# Designing a nanobody against a DUF2283 protein

The target is a DUF2283 domain-containing protein from the FCB group.

Target sequence: MKVTYDQQTDTLSVILRNDVAVVDSDEEKQGVVLDYGEDGHLVSIEVLEASSWVTDATHVDFERTGQ

Starting nanobody, numbered sequentially like the target: QVQLVESGGGLVQAGGSLRLSCAASGRTSSLRATGWFRQAPGKEREIVGAILLAIELTYYADSVRGRVTISRDYAQNTVYLQMNSLKPEDTAVYYCAAMSRGGRFRYSNPDGYDYWGQGTQVTVSS

This is the structural model for those sequences.
């Protein structure tokens, strides 16, 4: 799983599957885009205008809860 | 507002290669994807491929798969279409197009693209 922040588009992304082409997208909720492969399953999630919502787009904490 | 300018078109021999450029200016932070389309005389405009700008994942039409590559240059705010093994049937006006946000759509559908360049002619001679 890869997390990226693209400064030029101000987009924070979580890439779930990096070996699958994206064919189709949906922005059902404003500012959140879901990207789908040909199999209809999620490839990536994009948060638009991320600098407006994310406290620090340059830092990610990954934690398994319950440990 | 976004402006797109294509460049790199021209005359090339069959079997040759060509790289097209799409330079974007204006409010480019609103853009999600860049698509390359082409239109031959008497035909409908068709997808060549597209790139999601933030993550650089790509889509390619079956008719060009394996012969084209789309890439992004962050420093120049430019998207490239590298075309190899060109054939006379690749002769067309090539357009770049940019997609901002919006509901649901497929990247191969031209109706989903909000901004279009002027086009650049590619001619492949036999």
């Amino acid at each position: 799983m890869k997390v990226t922040y693209d400064q030029q588009t101000d987009t924070l992304s979580v890439i779930l599957r990096n070996d699958v082409a994206v064919v189709d997208s949906d922005e059902e909720k404003q500012g959140v885009v879901l990207d789908y492969g040909e199999d209809g399953h999620l490839v990536s999630i994009e948060v638009l205008e991320a600098s407006s919502w994310v406290t620090d787009a340059t830092h990610v904490d990954f934690e398994r809860t319950g440990q | 507002q976004v402006q797109l300018v294509e460049s790199g078109g021209g005359l090339v021999q069959a079997g040759g290669s060509l790289r097209l450029s799409c330079a974007a200016s204006g409010r480019t932070s609103s853009l999600r994807a860049t698509g390359w389309f082409r239109q031959a005389p008497g035909k409908e405009r068709e997808i060549v491929g597209a790139i999601l700008l933030a993550i650089e994942l790509t889509y390619y039409a079956d008719s060009v798969r394996g012969r084209v590559t789309i890439s992004r240059d962050y420093a120049q705010n430019t998207v490239y279409l590298q075309m190899n093994s060109l054939k006379p049937e690749d002769t067309a006006v090539y357009y770049c197009a940019a997609m901002s946000r919006g509901g649901r759509f497929r990247y191969s559908n031209p109706d989903g693209y909000d901004y279009w360049g002027q086009g650049t002619q590619v001619t492949v001679s036999s």

All structures and binding outcomes here are computed predictions, with no affinity measurements behind them.

## CDR1 and the middle of CDR3

What happens when the binder takes S29→K in CDR1 and G112→D in CDR3? The mutant scores above the starting design and becomes the template for further substitutions. Binder S29 only grazes target Q8 and T9, whereas the longer lysine lies against target T9 and D10, where a positive charge may be welcome. Position 112 makes no lasting contact as either residue. Binder R32 loses its salt bridge to target D35, and the net gain cannot be assigned to either substitution alone.

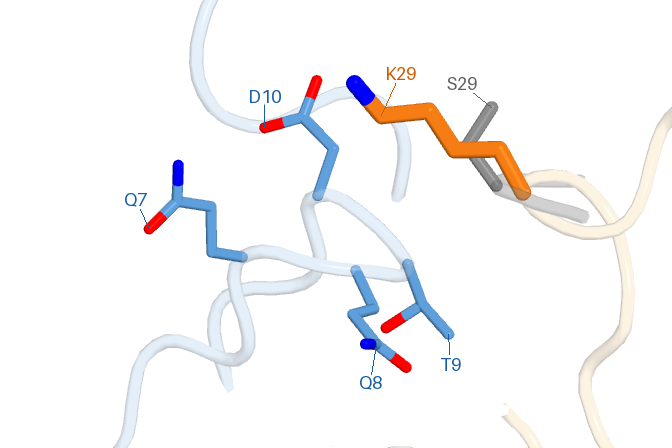
Binder S29→K near target Q8, T9 and D10, with the old side chain gray, the new one orange and target residues blue. Here and below, any dashes link polar atoms that lie close in one sampled model; the description keeps to bonds found in a majority of the models.

How does the binder fare with F105→K in CDR3? It is predicted to bind better, and the template takes up K105. Both residues pair with target S25 through the backbone, and only phenylalanine also rests against it. The local contacts therefore do not explain the gain, though a positive charge may suit this acidic stretch of the target.

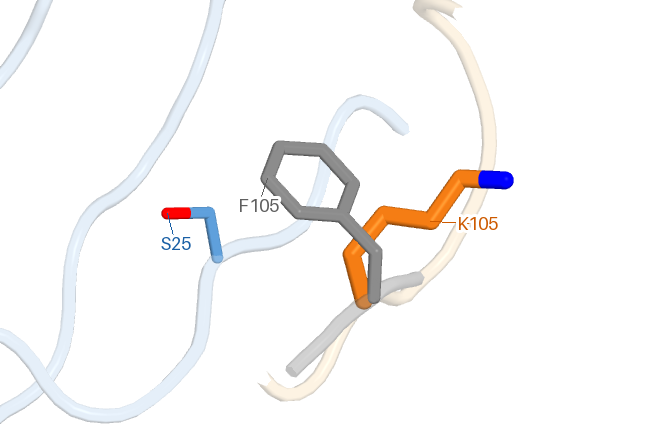
Binder F105→K beside target S25.

And R104→N, one position earlier in the binder? Predicted binding is much weaker, so R104 stays. Arginine forms a salt bridge with target D24 and lies against target D26 and Y36. Short, neutral asparagine merely brushes target S25 and D26, which suggests that this position needs reach, positive charge or both.

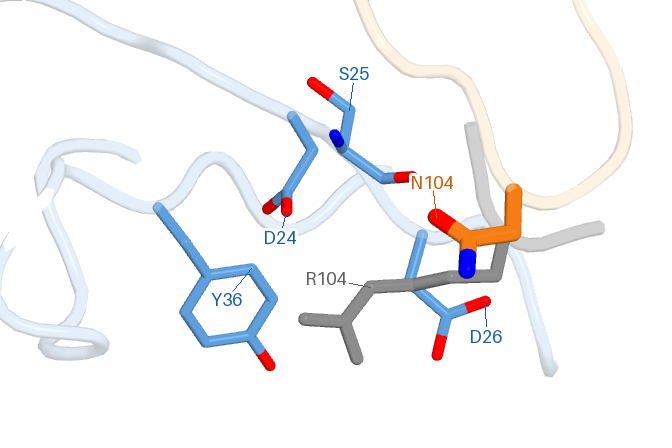
Binder R104→N with target D24, S25, D26 and Y36.

What does R32→Q do in the binder's CDR1? This mutant scores below the template and is set aside. Arginine rests against target V33, while glutamine hydrogen-bonds to target S25. Binder R101 also loses its salt bridge to target E27. In these surroundings, the new hydrogen bond apparently does not repay the losses.

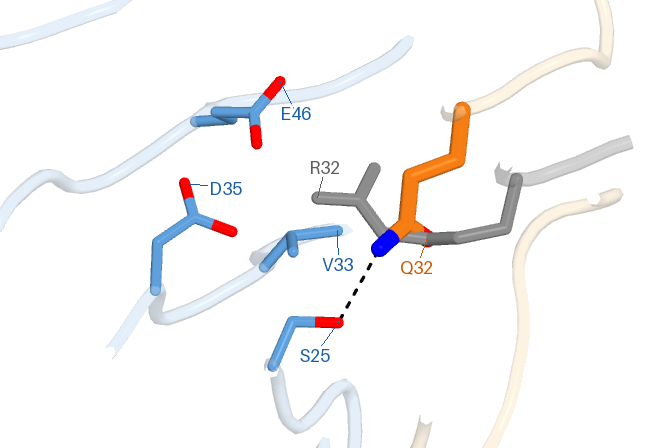
Binder R32→Q among target S25, V33, D35 and E46.

## Around target V22 and V33

What follows from L57→V in the binder's CDR2? The mutant is far inferior by the score, and leucine remains. L57 makes only glancing contact with target V22 and S44, yet with the shorter, still hydrophobic valine the complex can no longer be modelled reliably. Such light contacts do not account for so large a drop.

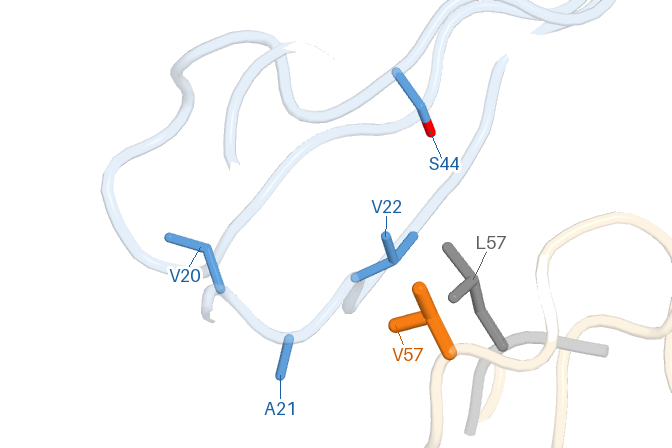
Binder L57→V near target A21, V22 and S44.

How does Y107→S in the binder's CDR3 compare? It is expected to hurt binding and is not kept. Tyrosine lies along the target strand from V22 to S25 and hydrogen-bonds to S25. Serine preserves the backbone pairing with target V23 and bonds to the backbone of target V22, but it cannot cover the strand. Losing the ring's broad surface is the likely cost.

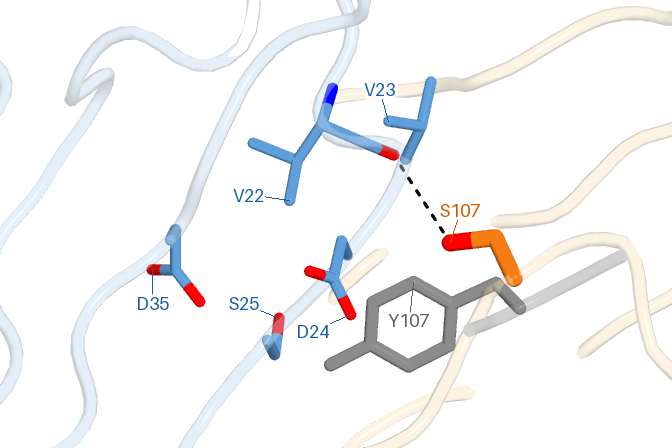
Binder Y107→S along target V22, V23, D24 and S25.

What if the binder combines L57→V with R101→Y in CDR3? The pair scores far below the template, and both are dropped. R101 forms salt bridges with target E27 and E49 and leans on target L48. The mutant has no dependable placement, so the tyrosine's contacts are unknown. Since V57 alone behaves similarly, this says little about Y101.

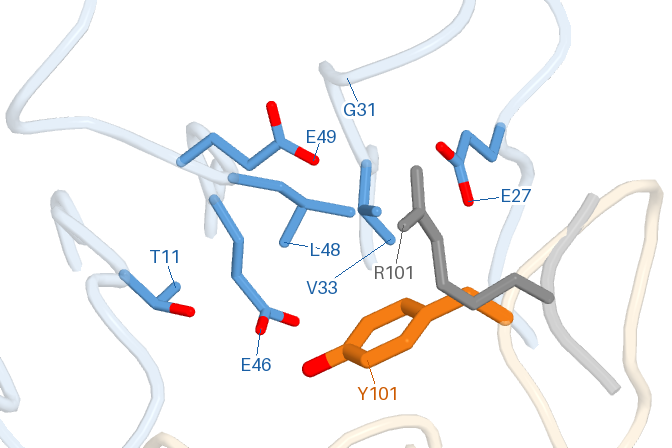
Binder R101→Y with target E27, V33, E46, L48 and E49.

And if the binder pairs R101→Y with R32→Q? Predicted binding is about the same, so the template is unchanged. Binder Q32 again trades contact with target V33 for a hydrogen bond to target S25. Y101 gives up the arginine's salt bridges, but its ring settles on target V33 and L48, and it hydrogen-bonds to target E46. Because Q32 alone scores lower, tyrosine seems to compensate, perhaps by covering the valine that R32 leaves.

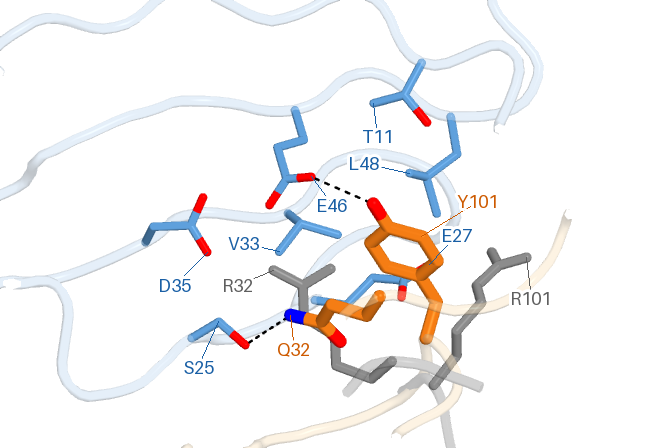
Binder R101→Y and R32→Q near target S25, V33, E46 and L48.

What comes of L52→N in the binder's CDR2 together with G102→N in CDR3? The mutant is predicted to bind much worse, and neither is retained. Binder L52 sits loosely by target V22, S25, D35 and E46, while G102 makes a backbone hydrogen bond to target E27. No convincing complex emerges afterward. Glycine permits backbone shapes that other residues resist, so its loss may matter, but the effects cannot be separated.

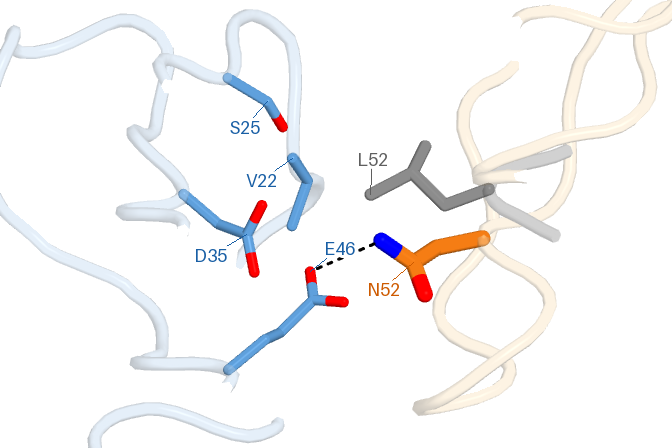
Binder L52→N near target V22, S25, D35 and E46.

Where does Y59→S in CDR2 leave the binder? It scores below the template, which keeps its tyrosine. Y59 rests on target V23, whereas serine only skims target A21 and V22. As at binder position 107, a large ring seems to cover this hydrophobic part of the strand better than a small polar group.

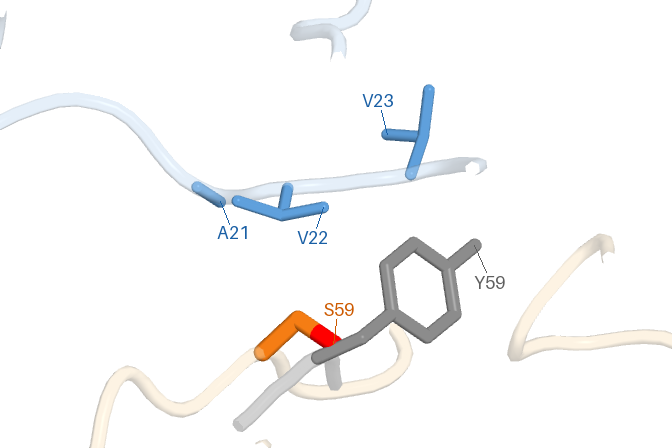
Binder Y59→S beside target A21, V22 and V23.

## CDR3 and its neighboring loops

How do R101→H and K105→L act together in the binder's CDR3? Predicted binding is far weaker, and the pair is discarded. Histidine loses the salt bridges to target E27 and E49 and the contact with target L48. Unlike tyrosine, it finds no stable replacement. Leucine preserves the backbone bond to target S25 but removes another positive charge. Position 101 shows the clearer loss, although either substitution could contribute.

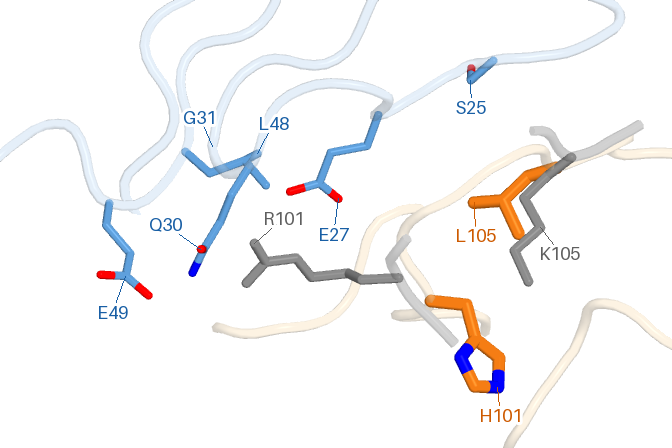
Binder R101→H and K105→L with target S25, E27, L48 and E49.

What about R32→H, A54→V, G102→Q and G103→L, spread across the binder's three CDRs? The set is expected to hurt binding greatly, and none carries forward. In the template, R32 touches target V33, A54 contacts target T9 and T11, and both glycines bond to target E27 through their backbones. The mutant cannot be placed with any certainty. Added bulk might crowd these close approaches, but no single cause is isolated.

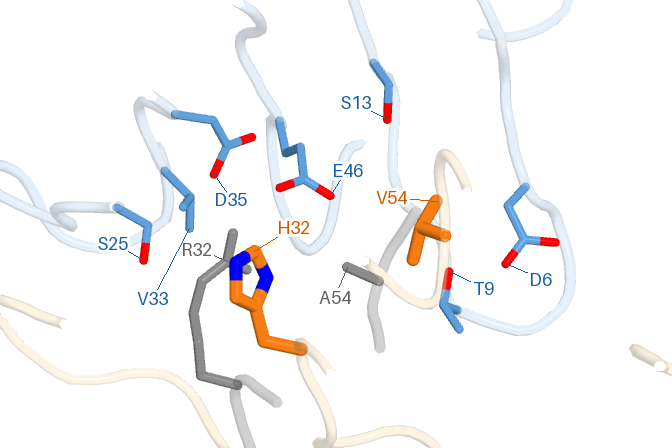
Binder A54→V and R32→H near target T9, S25, V33 and D35.

What is the effect of M99→I at the base of the binder's CDR3? The mutant is superior by the score and becomes the template. Neither residue holds a contact with the target, so the effect is presumably indirect, with branched isoleucine perhaps adjusting how the loops sit. Elsewhere, binder K29 regains target T9 and D10 and binder L52 meets target D35, while binder A54 and Y74 let go of target T9.

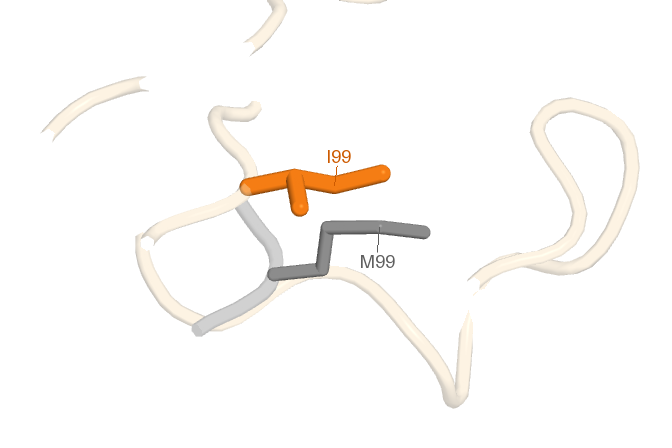
Binder M99→I, with no target residue close enough to be drawn.

What happens when this binder takes R32→Q, L52→N, L57→V and R101→Y at once? It is predicted to bind better, and all four enter the template. Binder Q32 leaves target T11 and L48 to hydrogen-bond with target S25. N52 exchanges contact with target V22 and D35 for a hydrogen bond to target E46, while V57 touches target V22 as leucine does. Y101 replaces the salt bridges to target E27 and E49 with a ring against target V33, E46 and L48 and a hydrogen bond to E46.

Each of these substitutions appears earlier in a mutant that scores lower, so their value evidently depends on context, possibly including binder I99. They may work as a polar network around target E46 and S25, but none can take the credit alone.

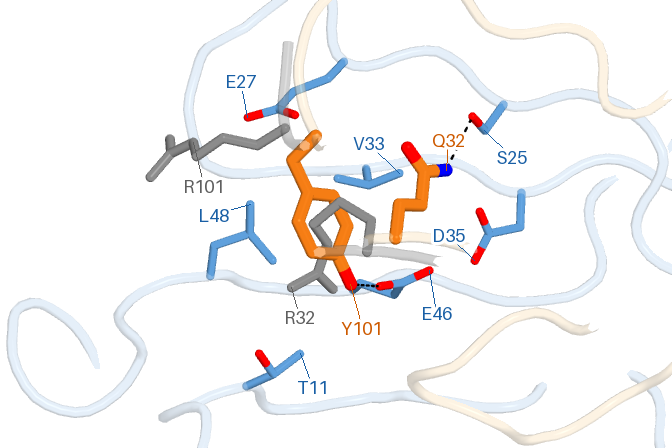
Binder R101→Y and R32→Q among target S25, V33, E46 and L48.

How does the binder respond to K105→R in CDR3? The mutant scores about level with the template, so lysine stays. Both residues make the same backbone bond to target S25. This fits a position that holds on through its main chain and may mildly favor positive charge in either form.

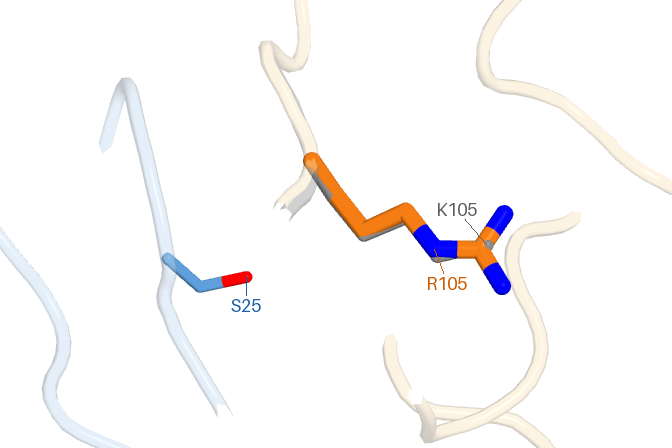
Binder K105→R next to target S25.

What does Y101→F, the removal of a hydroxyl, do to the binder? Predicted binding is much weaker, and tyrosine is retained. Phenylalanine still rests on target V33 and L48, but both the hydrogen bond and the close contact with target E46 disappear. Binder A54 loses its contact with E46 too. The hydroxyl therefore appears to anchor this region in a way that the ring alone cannot.

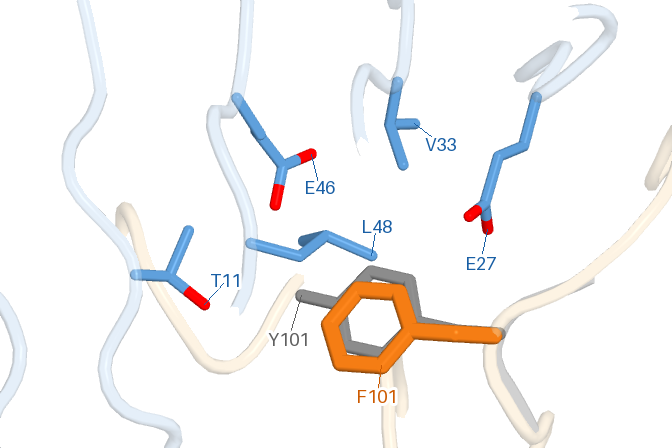
Binder Y101→F with target V33, E46 and L48.

## The whole interface

The best design carries S29→K, R32→Q, L52→N, L57→V, M99→I, R101→Y, F105→K and G112→D. It scores far above the starting nanobody, and its interface is predicted with confidence.

Final sequence: QVQLVESGGGLVQAGGSLRLSCAASGRTKSLQATGWFRQAPGKEREIVGAINLAIEVTYYADSVRGRVTISRDYAQNTVYLQMNSLKPEDTAVYYCAAISYGGRKRYSNPDDYDYWGQGTQVTVSS

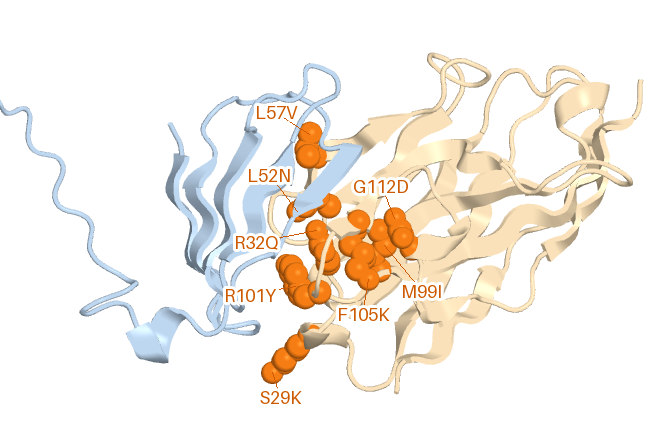
The final complex, with the target pale blue, the binder pale orange and side chains that differ from the start as orange spheres.

The predictions favor a CDR3 that runs along target V23 to E27, bonding through the backbone at binder positions 102, 103, 105 and 107. Target D24 calls for long, positive side chains, supplied by binder R104 and R106, and lysine or arginine serves equally at binder position 105. Target V22 and V23 suit hydrophobic cover from binder Y59, Y107 and V57, while binder I55 covers target I15. Binder K29 and framework Y74 hold the target loop at Q8.

Around target V33, E46 and L48, the models prefer a ring that also donates a hydrogen bond. Binder Y101 does both, with N52 also bonding to target E46 and Q32 to target S25. These residues and V57 are favored as a set, with binder I99 behind them.

The predictions argue against shrinking binder R104, Y59 or Y107 to small polar residues, removing the hydroxyl of Y101, or introducing Q32 or V57 alone. They also caution against replacing binder G102 and G103, although those glycines change only alongside other substitutions.